The binder covers a broad face of β-strands and adjoining loops on an archaeal S-adenosylmethionine decarboxylase proenzyme. It is a 92-residue minibinder that meets this surface with three helices.

Target sequence: MMVPRGHHIIGEVFADPEVLDDLEFIREVLLEATGIAGLNVLDVKFHKFEPVGVSGIILISESHVAIHTWPEDGYAAIDIFTCGDVEKCWEAYRHIISRMNVKHHIEMEIKRGLIEDEK

Starting binder: GEEKKRKKKEAEKVLERAKKRMKKAEKQGADLEIIGAIALGAMGNMIRAAPGLSQEEKLEIFQKQMKKVKKAKDVEELIKLAEDLLDEVYDN

The two are predicted to dock like this:
């Protein structure tokens, strides 16, 4: 029996600047990821920076999927936090990586261990 | 320690970069939730890198920040939350 507590994926990804500056494409990709993972979206907010860059967040109850891009560096930070299904969190992340044609990525995972009933 | 001081300096750089982006977002009319997301991203990075914290402690601290960010009313509160977090996780 598993007791979910929280799972946090922090990704540093490198992709083409044109992809990283495309707000509408990034929004589409993040919404696809939440849909594939079966997550109920509560709110969607995006901002396009001048001259370049995008920040966005999708709120999912006590969870979120967020991205911040610096096209001038070919870099983006992806932040996925969920209080629920760990595998769904990874499914969302993998979808984003694939759709944005990420060239290189480094991710760190922070998770609680599973807690089982007394032995 | 000397390693703790070096890691704090790197976290200060993360914080300064985030403050610049939050202020830029405010000037450009971004929703406060976007500015909060920028703050949370920096907080996540600072917590992840902090020495002497277990994985469970890192998650608890981050979840507390999420709640505080949700309640924040303006950019000044968000910046203060990030500054306070840096002191909390790197000064002890």

Every structure and outcome here comes from prediction rather than measurement. Replacements are made in the binder, each time in the best design so far, which also serves as the reference.

## Variant 1

Q: Should Ile34→Phe/Leu59→Ile be expected to bind worse than the starting design?

A: Yes, far worse in the prediction. Ile34, on helix 2, rests against target Lys45, Phe46, His47, Ser55 and Gly56, while Leu59, on helix 3, meets target Gly6 and Ile110 through Arg112. The variant cannot be placed reliably. Phenylalanine may be too bulky, but neither replacement is tested alone.

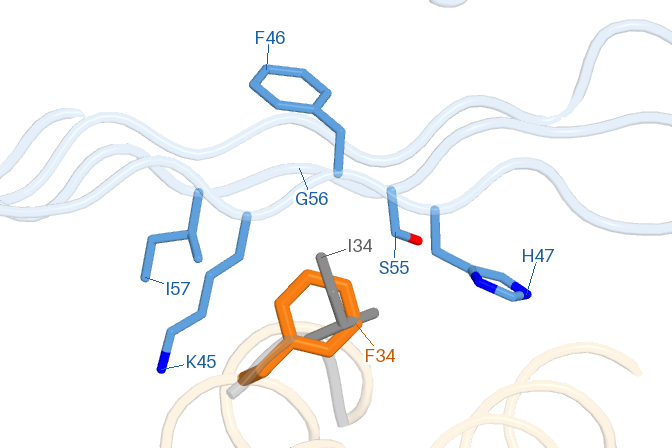
Ile34→Phe near target Lys45, His47 and Ser55, with the old side chain gray, the new one orange and target residues blue. In every panel, a dashed line is a polar contact in that particular model; only those that persist from model to model count as bonds in the text.

## Variant 2

Q: In which direction, if any, does Arg21→Glu move predicted binding?

A: Sharply downward. From helix 1, Arg21 lies against target Phe49 and Trp70 and hydrogen-bonds to Ser55 and the backbones of Val54 and Thr69. Glutamate is shorter and cannot donate such bonds, which may explain why no dependable complex emerges.

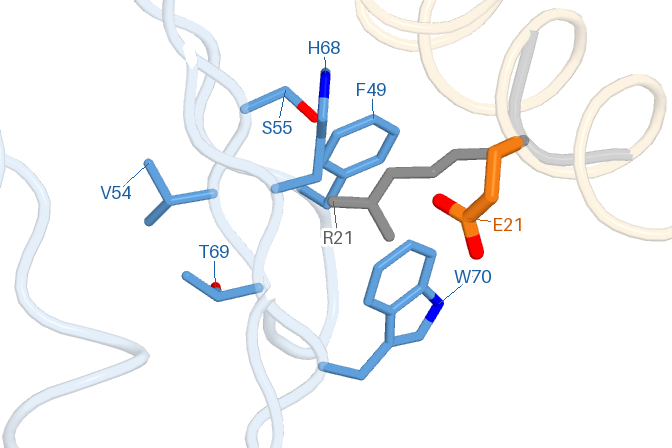
Arg21→Glu, overlaid on the earlier pose, near target Phe49, Ser55 and Trp70.

## Variant 3

Q: Is Asp31→Glu predicted to bind more tightly than the best design so far?

A: Yes, and it is carried forward. In the loop after helix 1, either acid touches target Lys45 and forms a salt bridge with it. The longer glutamate may reach more comfortably, though the unchanged contacts do not explain the gain.

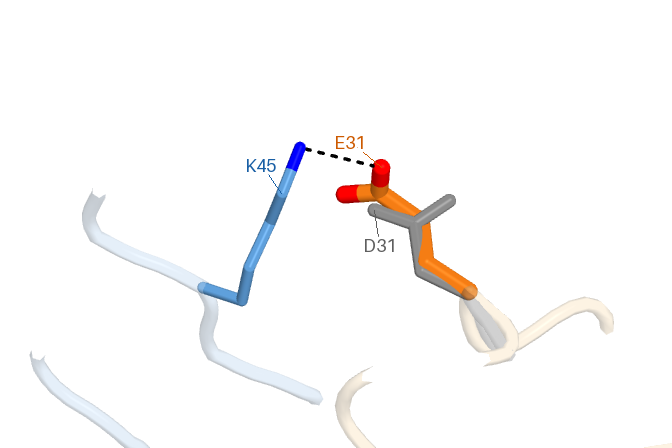
Asp31→Glu beside target Lys45.

## Variant 4

Q: Is Ala37→Leu/Ile38→Asn enhancing, neutral or detrimental for modelled affinity?

A: Strongly detrimental. On helix 2, Ala37 touches target Ile57 and hydrogen-bonds through its backbone to target His68, which binder Ile38 also contacts. The variant has no convincing placement. Crowding at 37, lost hydrophobic contact at 38, or both could be responsible.

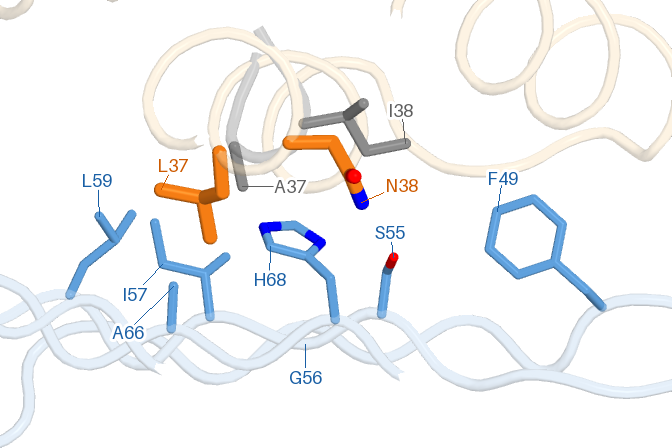
Ala37→Leu/Ile38→Asn, overlaid on the earlier pose, near target Ile57 and His68.

## Variant 5

Q: Should we expect Arg21→Trp to weaken binding?

A: Yes, greatly. Tryptophan still meets target Phe49 and Trp70 but makes none of arginine's hydrogen bonds, suggesting that aromatic packing alone is insufficient. Elsewhere, contacts with target Ile10 and Gly6 disappear, while binder Lys70 gains a hydrogen bond to the backbone of target Ser61.

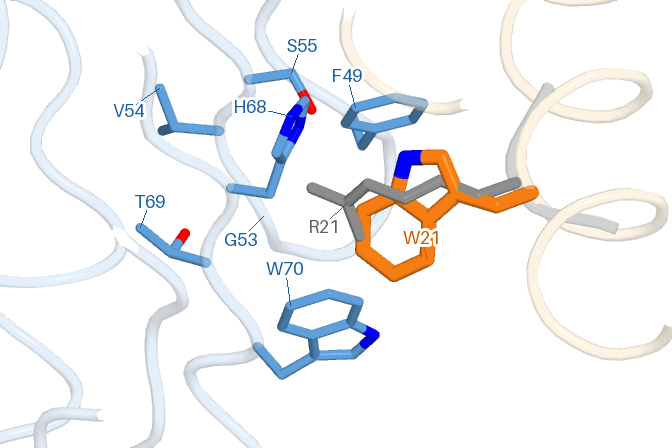
Arg21→Trp among target Phe49, Ser55 and Trp70.

## Variant 6

Q: Which way, if at all, does computed binding shift with Lys23→Arg/Gly41→Asp?

A: Upward, and both replacements are kept. Position 23, on helix 1, makes no lasting target contact before or after. On helix 2, Gly41 only grazes target Asp79, whereas Asp41 settles against target His68. That added contact plausibly helps, but its contribution is not isolated.

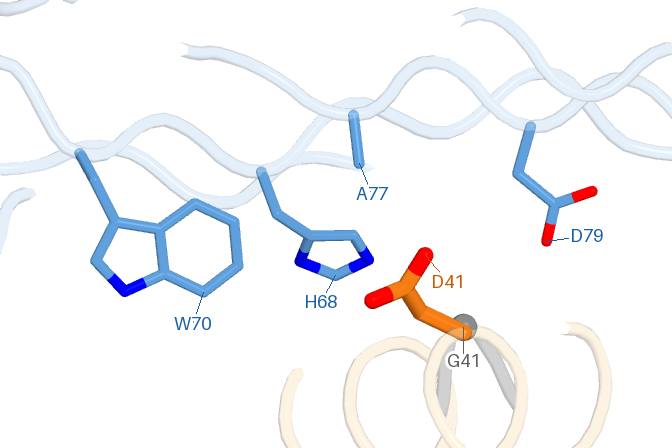
Gly41→Asp near target His68, Trp70 and Asp79.

## Variant 7

Q: Does Phe62→Glu tighten predicted binding?

A: No, it is essentially unchanged, and Phe62 stays. This helix 3 ring contacts target His8, His64 and Phe81, while glutamate merely brushes His8. Neighbouring binder residues also lose contacts with target Ile110, Lys111 and Phe81. The contacts do not explain why these losses cost so little.

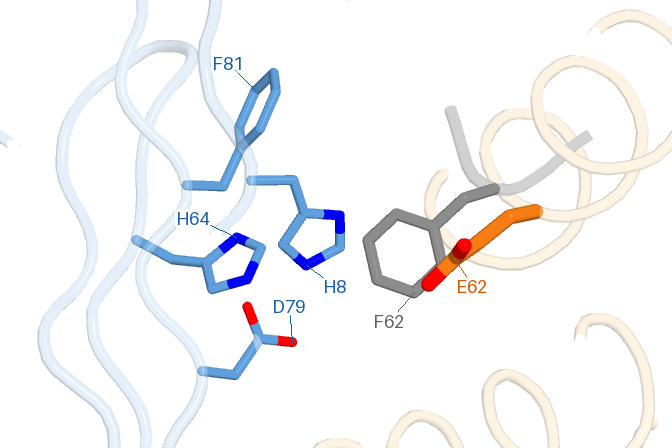
Phe62→Glu facing target His8, His64 and Phe81.

## Variant 8

Q: How should the predicted effect of Ala25→Tyr be classified: enhancing, neutral or detrimental?

A: Severely detrimental. Ala25, on helix 1, sits against target Phe49. With tyrosine, the binder's position becomes uncertain, probably because a space suited to a methyl group cannot hold a ring.

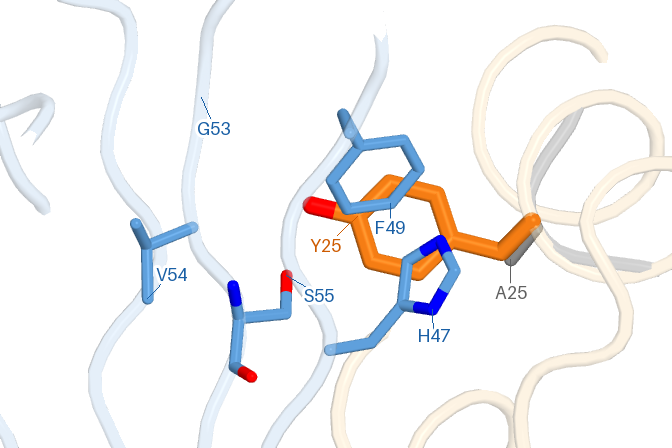
Ala25→Tyr, overlaid on the earlier pose, near target His47 and Phe49.

## Variant 9

Q: Is Arg17→Ser/Gln28→Arg expected to bind worse than the best design so far?

A: Yes, much worse. On helix 1, Arg17 touches target Trp70. Gln28 lies against target Phe49 and Glu50, hydrogen-bonding to His47 and the Glu50 backbone. No trustworthy complex remains. Arginine may not reproduce glutamine's bonding geometry, although the two replacements cannot be separated here.

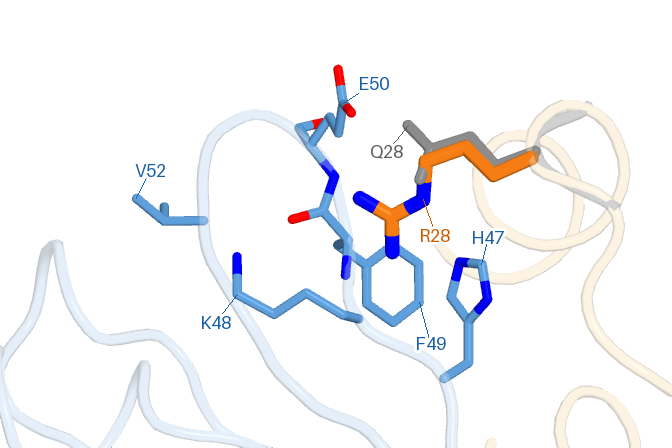
Gln28→Arg, overlaid on the earlier pose, near target His47, Phe49 and Glu50.

## Variant 10

Q: What is the direction of any change in modelled binding with Arg21→Ile?

A: Steeply downward. Isoleucine preserves contact with target Phe49 and Trp70, but its hydrocarbon side chain cannot hydrogen-bond to Val54, Ser55 or Thr69. Arginine's polar tip again appears to matter.

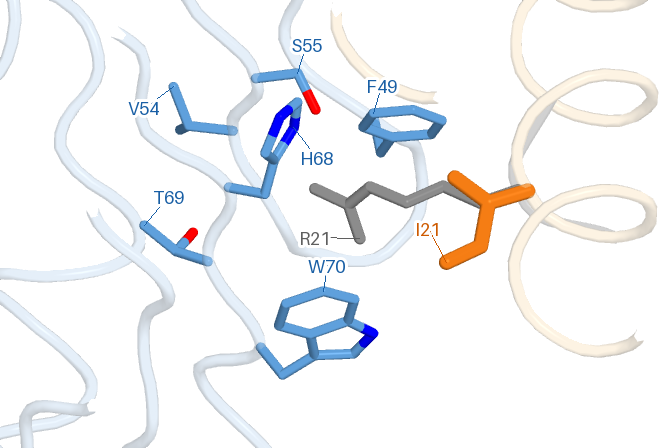
Arg21→Ile among target Phe49, Thr69 and Trp70.

## Variant 11

Q: Does the Arg21→Gln variant bind more tightly in the prediction?

A: No, predicted binding is weaker. Glutamine retains only the contact with target Phe49. It can donate hydrogen bonds but is probably too short to reach arginine's partners.

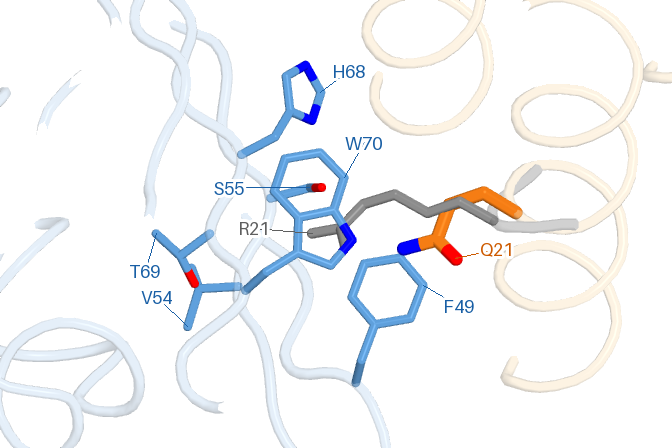
Arg21→Gln near target Phe49, Val54 and Ser55.

## Variant 12

Q: Is Ile34→Lys enhancing, neutral or detrimental for computed affinity?

A: Highly detrimental. Isoleucine nestles against the target strands carrying His47 and Ser55, and with lysine no reliable arrangement is found. Burying a positive charge, especially near target Lys45, is a likely cost.

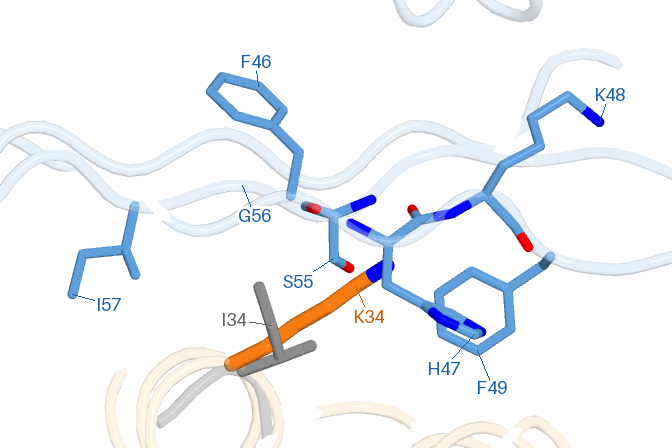
Ile34→Lys, overlaid on the earlier pose, near target Phe46, His47 and Ser55.

## Variant 13

Q: Should Ala37→Val/Phe62→Gln be expected to worsen binding?

A: Yes, by a wide margin. Val37 keeps alanine's contacts and adds packing against target His68. Gln62 has no steady partner, and nearby binder residues lose contacts with target Lys111, Phe81 and His64. Since glutamate is tolerated at 62, strain from the branched valine is plausible but unproven.

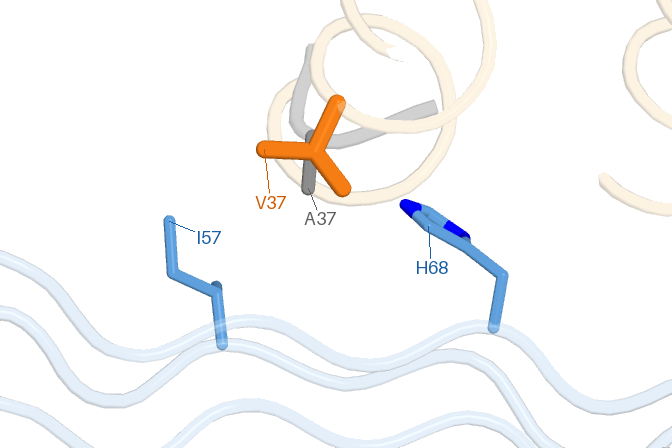
Ala37→Val beside target Ile57 and His68.

## Variant 14

Q: In which direction, if any, does Arg48→Ala take predicted binding?

A: Upward, so Ala48 is retained. On helix 2, Arg48 touches target Ile10 and Met108 and forms a salt bridge with Glu12. Alanine gives up the bridge and contacts target Met108 and Ile110, while binder Asp41 now lies near the similarly charged target Asp79. A small nonpolar group may suit this hydrophobic patch well enough to outweigh both apparent drawbacks.

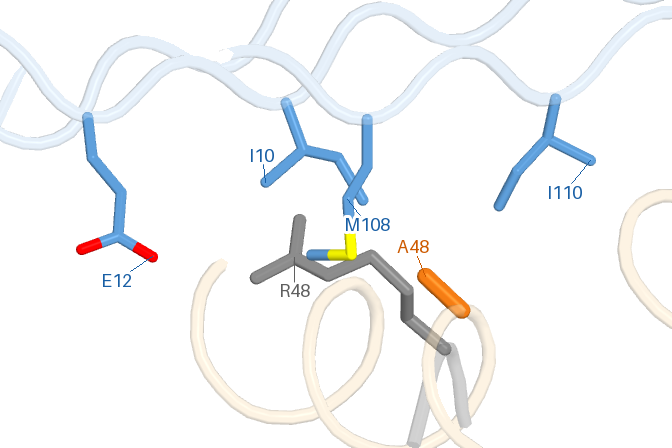
Arg48→Ala near target Ile10, Glu12, Met108 and Ile110.

## Variant 15

Q: Does Arg17→Glu give tighter modelled binding?

A: No, it is about the same, and Arg17 stays. Arginine's contacts with target Trp70 and Tyr75 vanish. Meanwhile, binder Met66 reaches target Ser63, and binder Lys70 hydrogen-bonds to the backbone of target Ser61. These gains may compensate, or position 17 may simply contribute little.

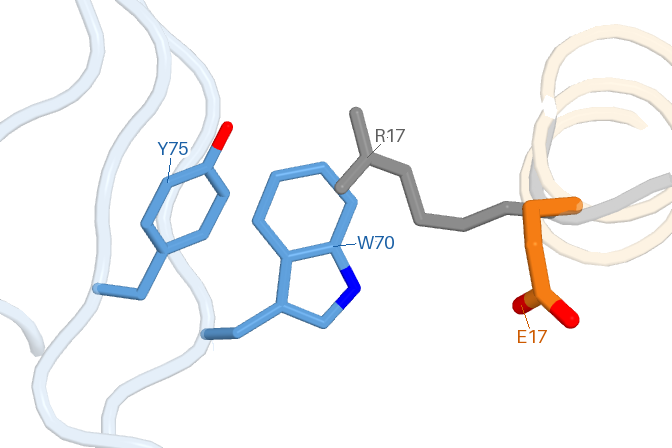
Arg17→Glu near target Trp70 and Tyr75.

## Variant 16

Q: Is the predicted effect of Arg21→Glu/Glu60→Lys enhancing, neutral or detrimental?

A: Heavily detrimental, and neither replacement is kept. Glu21 loses arginine's hydrogen bonds and only skims target Trp70. On helix 3, Glu60 lightly touches target Arg112, and lysine puts a like charge there. Other contacts rearrange, and binder Lys24 loses its bond to the target Glu50 backbone. Arg21→Glu alone is very damaging in variant 2, so it could account for this result.

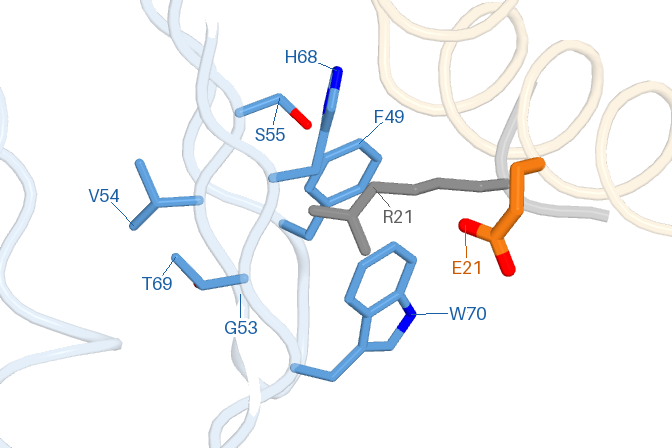
Arg21→Glu near target Phe49, Thr69 and Trp70.

## The resulting design

The best design overall carries Lys23→Arg/Asp31→Glu/Gly41→Asp/Arg48→Ala. Its interface is confidently modelled, and its predicted binding is far better than that of the starting design.

Final binder: GEEKKRKKKEAEKVLERAKKRMRKAEKQGAELEIIGAIALDAMGNMIAAAPGLSQEEKLEIFQKQMKKVKKAKDVEELIKLAEDLLDEVYDN

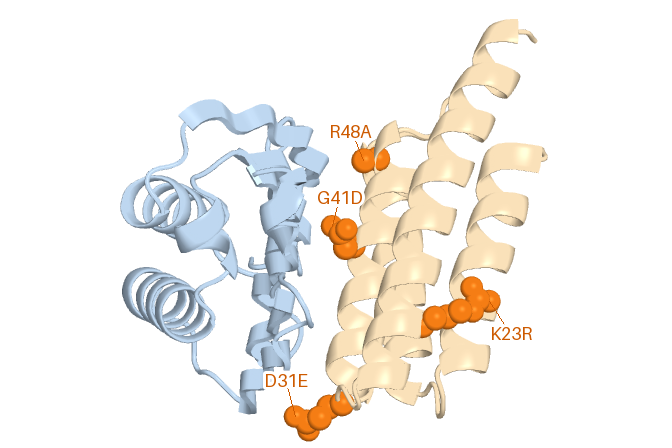
The final complex, with the target pale blue, the binder pale orange and side chains that differ from the start shown as orange spheres.

Above all, the predictions favor arginine at binder position 21, where it combines packing against target Phe49 and Trp70 with hydrogen bonds that no tested substitute makes. They also favor a small residue at 25 and hydrophobic isoleucine at 34. Keeping binder Gln28, Ala37 and Ile38 looks prudent, though that evidence comes from paired replacements.

Around this core, the predictions prefer glutamate at 31 beside target Lys45, alanine at 48 against target Met108 and Ile110, and binder Asp41 together with Arg23. Binder positions 17 and 62 each tolerate glutamate despite losing contacts. The changes to avoid are replacing Arg21, adding bulk at 25 and possibly 37, and placing a positive charge at 34.